Substitutions in a minibinder against a putative viral methyltransferase

The binder covered a largely hydrophobic surface on a putative methyltransferase from a viral metagenome, spanning a helical face and the neighboring strands. All binding outcomes below were computed from predicted structures, and nothing was measured.

Target sequence: MRIAFDLGACVGLKTEKYSKEYGLVVAVEPVIENYTELIKKIIDERLYNVVPVLGAVDGKTKRGEIFVDEDPIGHSLYKKKRFTKNTQKRPVMVFSWDDLVRFVGVDHVDFAKVDIEGSEVNMFEEMTKCFPSEVIVEEHSRNGLTTEKDVRKVLKDKGYDVAKEMPERHMISAKRNGQ

Starting binder, 69 residues: EEEDEEESAKEFREFLKELKEKAKDGDVDEFLEFFKEKLLKFQASGSFPALFFALFDPRFLKFLIELLQ

Modelled complex:
């Protein structure tokens, strides 16, 4: 069975696409408003191969706080220069990749879409198991967060062959041989 | 310690009971709005971590779907 992770799933637009391509999709979203919209999409579109997870992803599992902004794209575990005045801090569960995989109970991952607003490098640095065979990682240098160079480096350090060309703006594609 | 665990279990059971009662109305949008409000309340109250691990259970999604049929 082919397994995909959608990290930073938001309201499930990519999740819906992946649900038609993979046997199982694990969709991870830390913002409750987005998470409930994701569940609505699962129900409305009958995406019963999707496992929705309410949480954030970073390097280590912990009870943390997330900054949630009035702007729908404005949440992060880290302060950003672009937050509006109505940014709030909320308690959130933060998972390492290794713990997330263990809690979900999968033994392999074929694909991961990673859009976690500056936590990308930390997550890969601490990753030790179930390395996704293919990843697409969104970089967030515009927000004063992790850069394209930082993402490419950590992926290479973890054994990924990183594509020279981006499939889309701000997105880095990489593949890992290593079963 | 024992009191905290028992209180969390009671709180979770009450949460499930409220979800079940709300699902009887049969309106998915109203149910999800109620669900969102309860999650926000649990997040603010500090009970969120215990509830959060319960949401990892694949039987929970099945439970929600069956409630809304």
């Amino acid at each position: 069975m082919r397994i995909a992770f959608d990290l930073g799933a938001c309201v499930g637009l990519k999740t819906e696409k992946y649900s038609k391509e993979y046997g199982l999709v694990v969709a991870v979203e830390p913002v409750i408003e987005n998470y409930t919209e994701l569940i609505k999409k699962i129900i409305d579109e009958r995406l019963y191969n999707v496992v929705p997870v309410l949480g954030a992803v970073d390097g280590k599992t912990k009870r943390g706080e997330i900054f949630v902004d009035e702007d729908p794209i404005g949440h992060s575990l880290y302060k950003k220069k672009r937050f509006t005045k109505n940014t709030q801090k909320r308690p959130v569960m933060v998972f390492s990749w290794d713990d997330l995989v263990r809690f979900v109970g999968v033994d392999h991952v074929d694909f991961a879409k990673v859009d976690i607003e500056g936590s990308e490098v930390n997550m890969f640095e601490e990753m030790t198991k179930c390395f996704p065979s293919e990843v697409i990682v969104e970089e967030h240098s515009r927000n004063g967060l992790t850069t394209e160079k930082d993402v490419r480096k950590v992926l290479k350090d973890k054994g990924y062959d990183v594509a020279k060309e981006m499939p889309e703006r701000h997105m880095i594609s990489a593949k890992r041989n290593g079963q | 310690e024992e009191e905290d665990e028992e209180e969390s279990a009671k709180e979770f059971r009450e949460f499930l009971k409220e979800l079940k009662e709300k699902a009887k109305d049969g309106d998915v949008d109203e149910f999800l709005e109620f669900f969102k409000e309860k999650l926000l309340k649990f997040q603010a109250s500090g009970s969120f971590p215990a509830l959060f691990f319960a949401l990892f259970d694949p039987r929970f999604l099945k439970f929600l779907i069956e409630l809304l049929q």

The binder's second helix lay along the target's Ile32 to Lys40, a phenylalanine-rich loop covered the strands around Leu54 and Met93, and its third helix reached Ile43 and Pro52. Each mutant was compared with its parent, the best design up to that point.

1. Substituting lysine 36 to asparagine, leucine 40 to tyrosine and phenylalanine 48 to isoleucine was predicted to weaken binding. In the parent, Lys36 lay against the target's Glu33 and Thr36, Leu40 against Ile32, and Phe48 against Leu54 and Val92. The mutant could not be placed reliably, leaving the responsible substitution unknown.

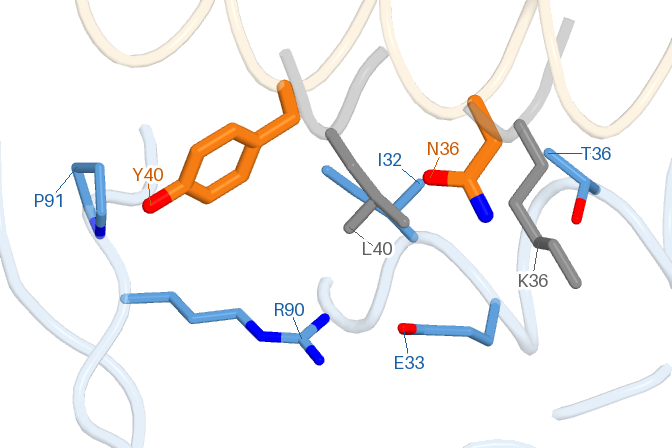
Lysine 36 to asparagine and leucine 40 to tyrosine near target Ile32, Glu33 and Thr36, with old side chains gray, new ones orange and target residues blue. These views use one predicted model apiece and draw its polar contacts as dashes; the text counts only contacts that most of the models share.

2. With aspartate 57 to glycine and leucine 61 to phenylalanine, predicted affinity increased. In the third helix, Leu61 had touched only the target's Pro52, whereas Phe61 also reached Ile39 and Ile42, suggesting that the ring filled this hydrophobic patch better. Gly57 grazed the target's Phe103, and the binder's Pro58 and Ile65 picked up Val51 and Ile43, although its Phe56 lost several partners. Both substitutions were carried forward.

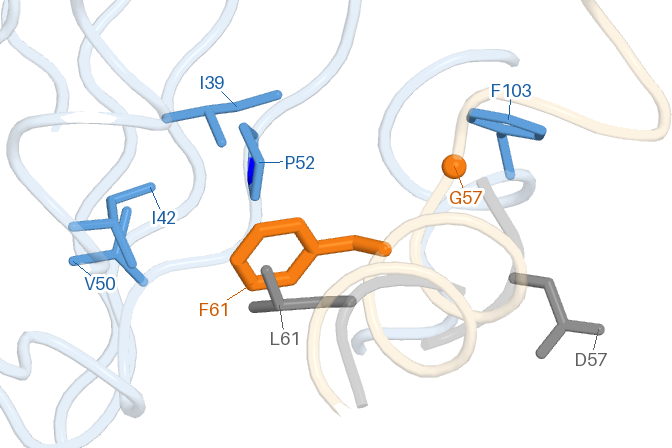
Leucine 61 to phenylalanine and aspartate 57 to glycine, with target Ile39, Ile42, Pro52 and Phe103.

3. The combination of aspartate 29 to lysine, leucine 32 to isoleucine and phenylalanine 48 to valine was computed to be unfavorable. Position 29 lost its salt bridge to the target's Lys40, and Val48 gave up light contact with Val92 and Met93. The binder's Ile32 kept Lys40 and added Thr36. No single cause could be isolated.

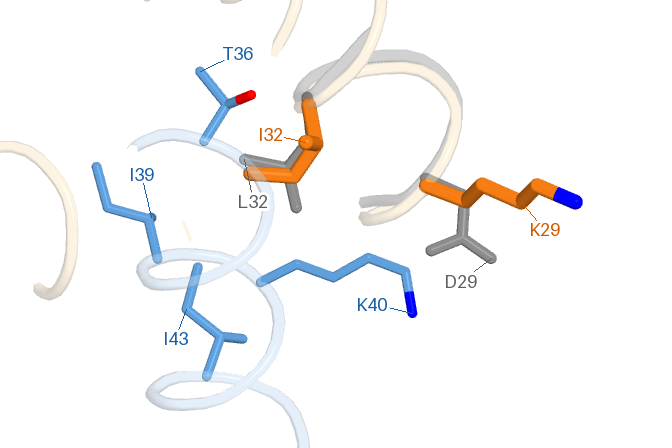
Leucine 32 to isoleucine and aspartate 29 to lysine beside target Thr36 and Lys40.

4. The modelled interaction got weaker with phenylalanine 53 to tyrosine and leucine 64 to methionine. Phe53 had only brushed the target, but Tyr53 rested against Leu54, Pro91, Val92 and Met93 and hydrogen-bonded to the Pro91 backbone. Met64 also sat more firmly on the target's Ile39. These added contacts did not explain the result.

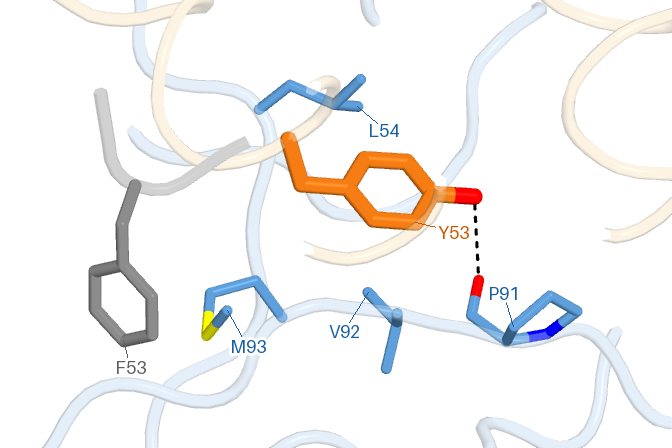
Phenylalanine 53 to tyrosine, with target Leu54, Pro91, Val92 and Met93.

5. Predicted affinity decreased after phenylalanine 31 to methionine, phenylalanine 52 to asparagine and phenylalanine 56 to valine. Position 31 stayed out of contact. The polar Asn52 lost the target's Met93 and Phe95, and the shorter Val56 scarcely reached Leu54. Reduced hydrophobic cover from the loop was a plausible cause.

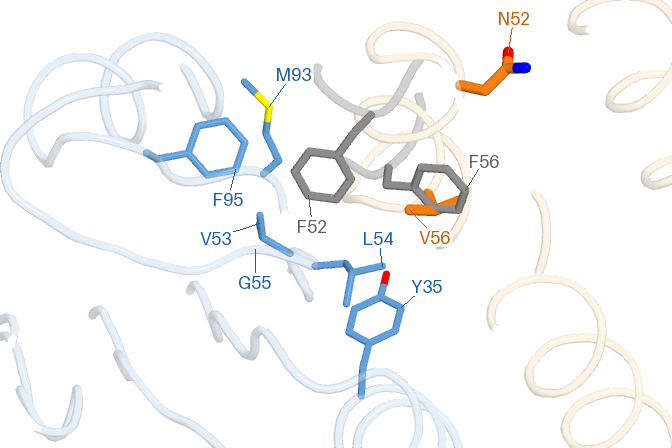
Phenylalanine 56 to valine and phenylalanine 52 to asparagine near target Leu54, Met93 and Phe95.

6. Leucine 32 to tyrosine, lysine 36 to arginine and leucine 40 to glutamate were together predicted to weaken binding greatly. The original side chains had lined the target helix at Lys40, Glu33 and Thr36, and Ile32, respectively. No dependable binding position emerged. Placing a carboxylate against the target's nonpolar Ile32 may have contributed.

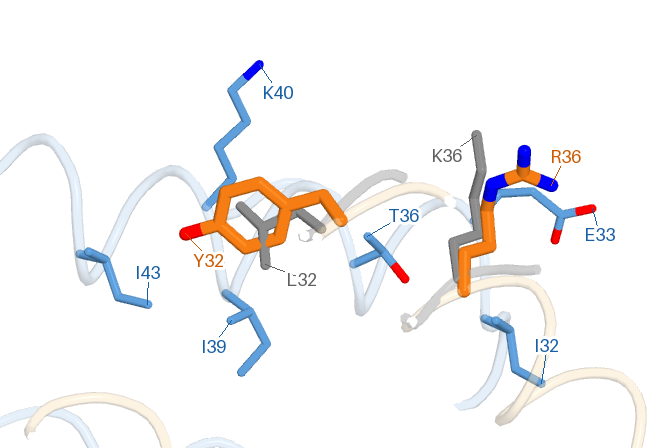
Leucine 32 to tyrosine and lysine 36 to arginine along target Glu33, Thr36 and Lys40.

7. A mutant carrying aspartate 29 to tyrosine, glutamine 43 to lysine and proline 49 to tyrosine was computed to be strongly unfavorable. Its placement was uncertain. In the parent, Asp29 paired with the target's Lys40, Pro49 lay on Arg63, and Gln43 contacted Ile32 and Arg90 while hydrogen-bonding to the Pro91 backbone. A lysine near Arg90 could have introduced repulsion.

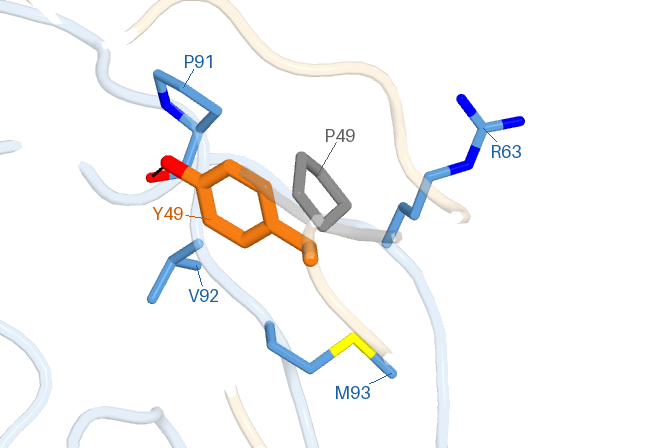
Proline 49 to tyrosine, with target Arg63, Val92 and Met93.

8. With phenylalanine 35 to tryptophan and phenylalanine 52 to leucine, the modelled interaction got much weaker. Phe35 had fitted against the target's Tyr35, Thr36 and Ile39, and Phe52 against Met93 and Phe95. The mutant gave no convincing complex. Both replacements were hydrophobic, so size or shape probably mattered at one or both sites.

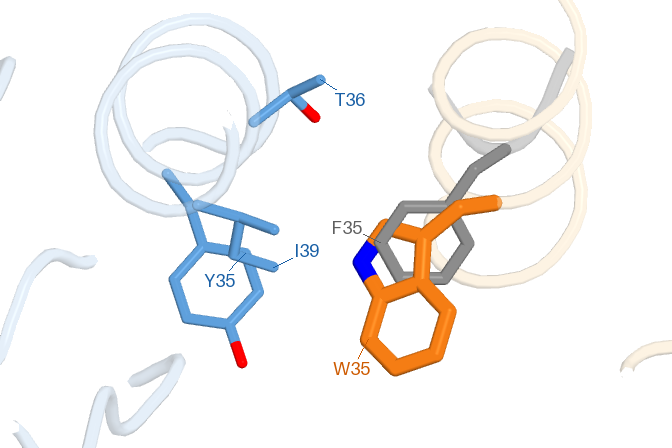
Phenylalanine 35 to tryptophan facing target Tyr35, Thr36 and Ile39.

9. Aspartate 29 to proline with phenylalanine 61 to valine was predicted to weaken binding. Val61 kept the target's Pro52 but lost Ile39 and Ile42, consistent with that patch preferring a large side chain. Pro29 also removed the salt bridge to Lys40 and may have strained the second helix.

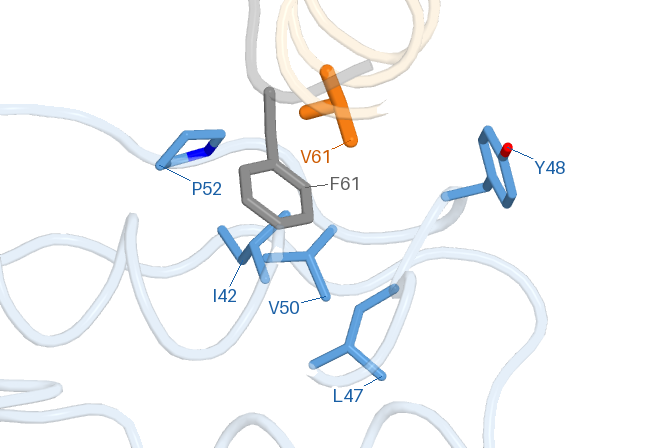
Phenylalanine 61 to valine near target Ile42, Val50 and Pro52.

10. Predicted affinity decreased with aspartate 29 to glutamate and glutamine 43 to asparagine. Glu29 preserved the salt bridge but approached the target's like-charged Asp44. Asn43 kept the backbone hydrogen bond yet no longer lay against Arg90 and Pro91. Either the repulsion or the shorter reach could have been responsible.

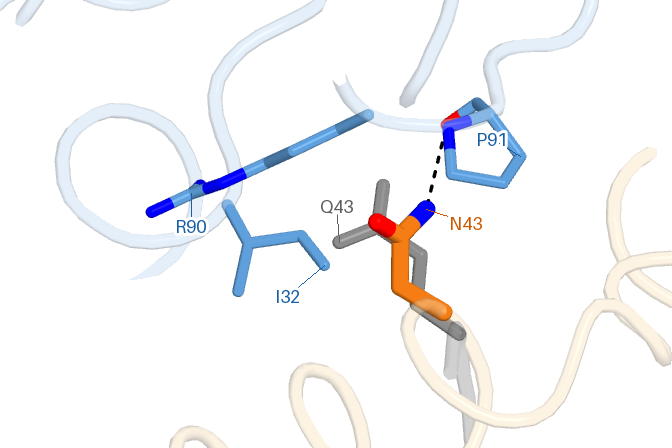
Glutamine 43 to asparagine, with target Ile32, Arg90 and Pro91.

11. Substituting phenylalanine 35 to isoleucine and phenylalanine 56 to tyrosine was computed to be highly unfavorable. The model no longer located the binder with confidence. Isoleucine may have fitted poorly where the flat Phe35 ring had met the target helix, while Tyr56 added a hydroxyl to a ring that had rested on the target's Leu54.

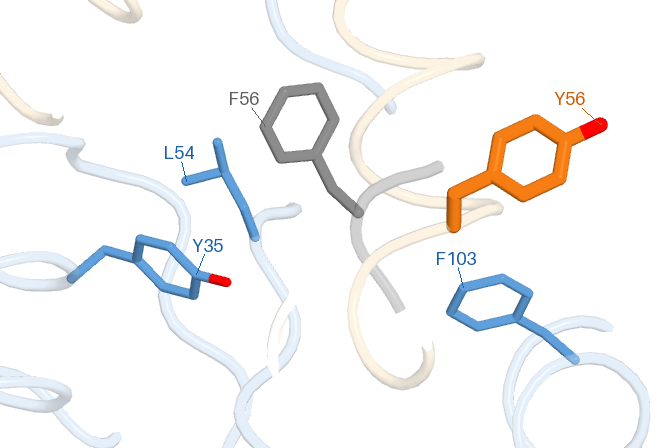
Phenylalanine 56 to tyrosine near target Tyr35, Leu54 and Phe103.

12. Lysine 36 to histidine, phenylalanine 53 to isoleucine and proline 58 to leucine sharply decreased predicted affinity. The complex was too uncertain to interpret. The substitutions removed a positive charge beside the target's Glu33, a ring grazing Met93 and Phe103, and a proline seated on Val51 and Val104.

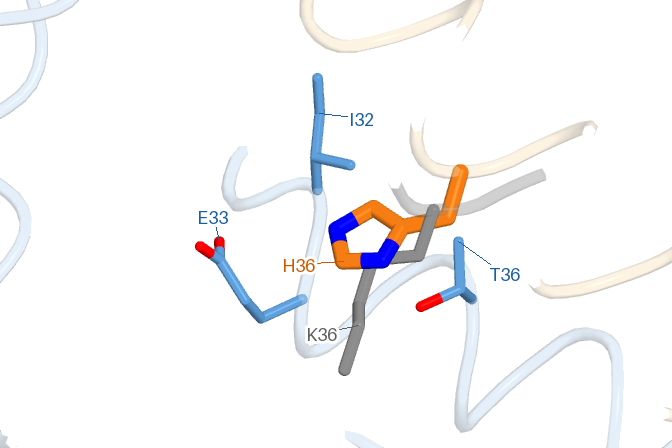
Lysine 36 to histidine beside target Ile32, Glu33 and Thr36.

13. Glycine 46 to aspartate, alanine 50 to proline and glutamate 66 to lysine were predicted to strengthen binding. None of the new residues touched the target consistently, and position 50 lost a marginal contact with Arg63. The contacts offered no explanation, though proline may have stiffened the loop. This mutant became the parent.

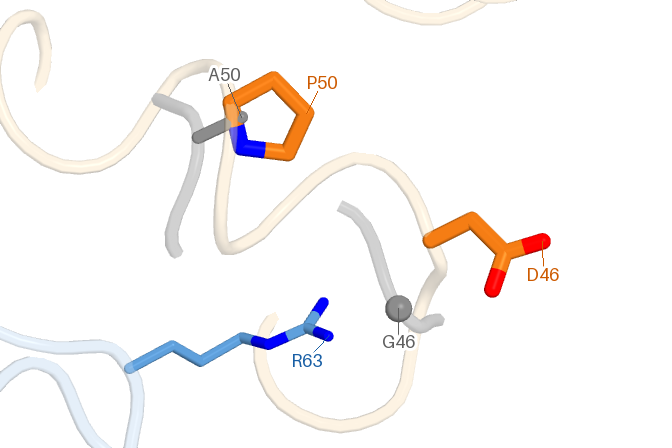
Alanine 50 to proline and glycine 46 to aspartate, with target Arg63.

14. The modelled interaction became far weaker with aspartate 29 to glycine and lysine 36 to arginine. Arg36 retained the contacts with the target's Glu33 and Thr36, while Gly29 lost the salt bridge. Glycine might also have loosened the second helix, but a cost from arginine could not be excluded.

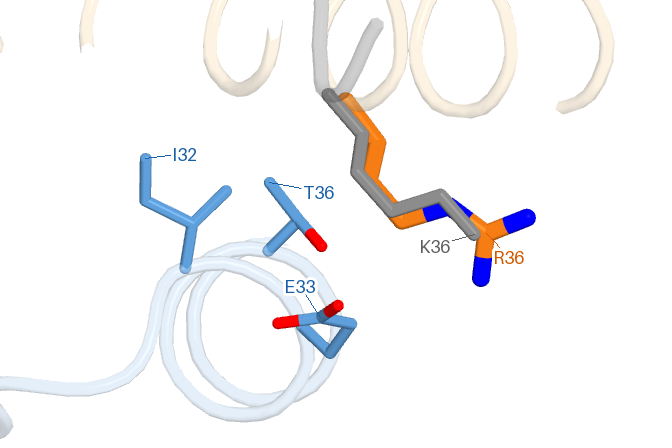
Lysine 36 to arginine against target Glu33 and Thr36.

15. Aspartate 29 to lysine, leucine 51 to lysine and alanine 54 to phenylalanine were together computed to be favorable. Neither loop position had made steady contact before. Phe54 now lay against the target's Thr61, Met93, Phe95 and Phe103, apparently taking over from the binder's Phe53, which left Met93 and Phe95. Lys51 rested on the target's Arg63, to which Pro49 gained a backbone hydrogen bond. The new packing probably outweighed the lost salt bridge to Lys40, which thus appeared dispensable. All three substitutions were kept.

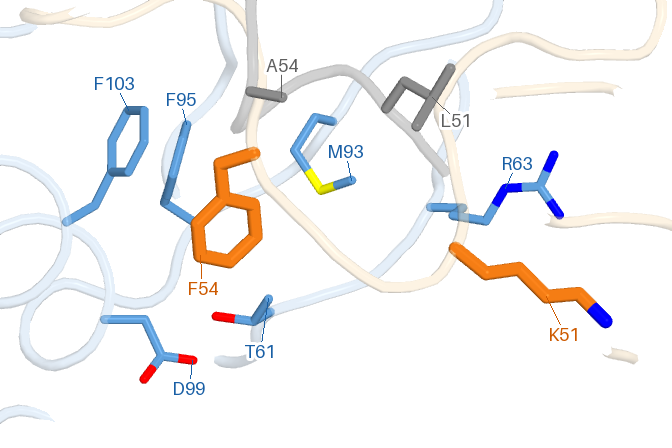
Alanine 54 to phenylalanine and leucine 51 to lysine, with target Thr61, Arg63, Met93, Phe95 and Phe103.

The best design combined the substitutions of mutants 2, 13 and 15. It had a confidently modelled interface and was predicted to bind far more strongly than the starting binder.

Final sequence: EEEDEEESAKEFREFLKELKEKAKDGDVKEFLEFFKEKLLKFQASDSFPPKFFFLFGPRFFKFLIKLLQ

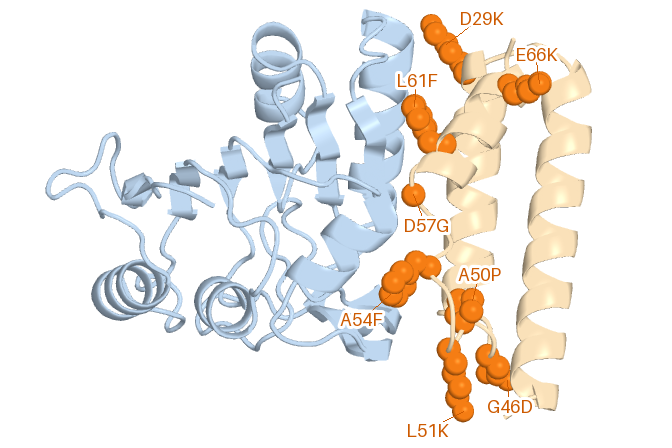
The final complex, with the target pale blue, the binder pale orange and side chains that differ from the start as orange spheres.

Overall, the predictions favored phenylalanine at binder position 35 against the target's Tyr35, Thr36 and Ile39, at 61 against Ile39, Ile42 and Pro52, at 54 against Met93, Phe95 and Phe103, and at 56 against Leu54. They also favored keeping leucines 39 and 40 on the target's Ile32, the long Lys36 beside Glu33, and the Gln43 amide at Pro91, with Pro49 and Pro58 on the strands. The salt bridge to Lys40 was optional. Because substitutions were always grouped, these preferences remained inferences. The computed results argued against shrinking the contacting rings, reshaping position 35, adding polarity to hydrophobic contacts, or assuming that more contact alone would strengthen binding.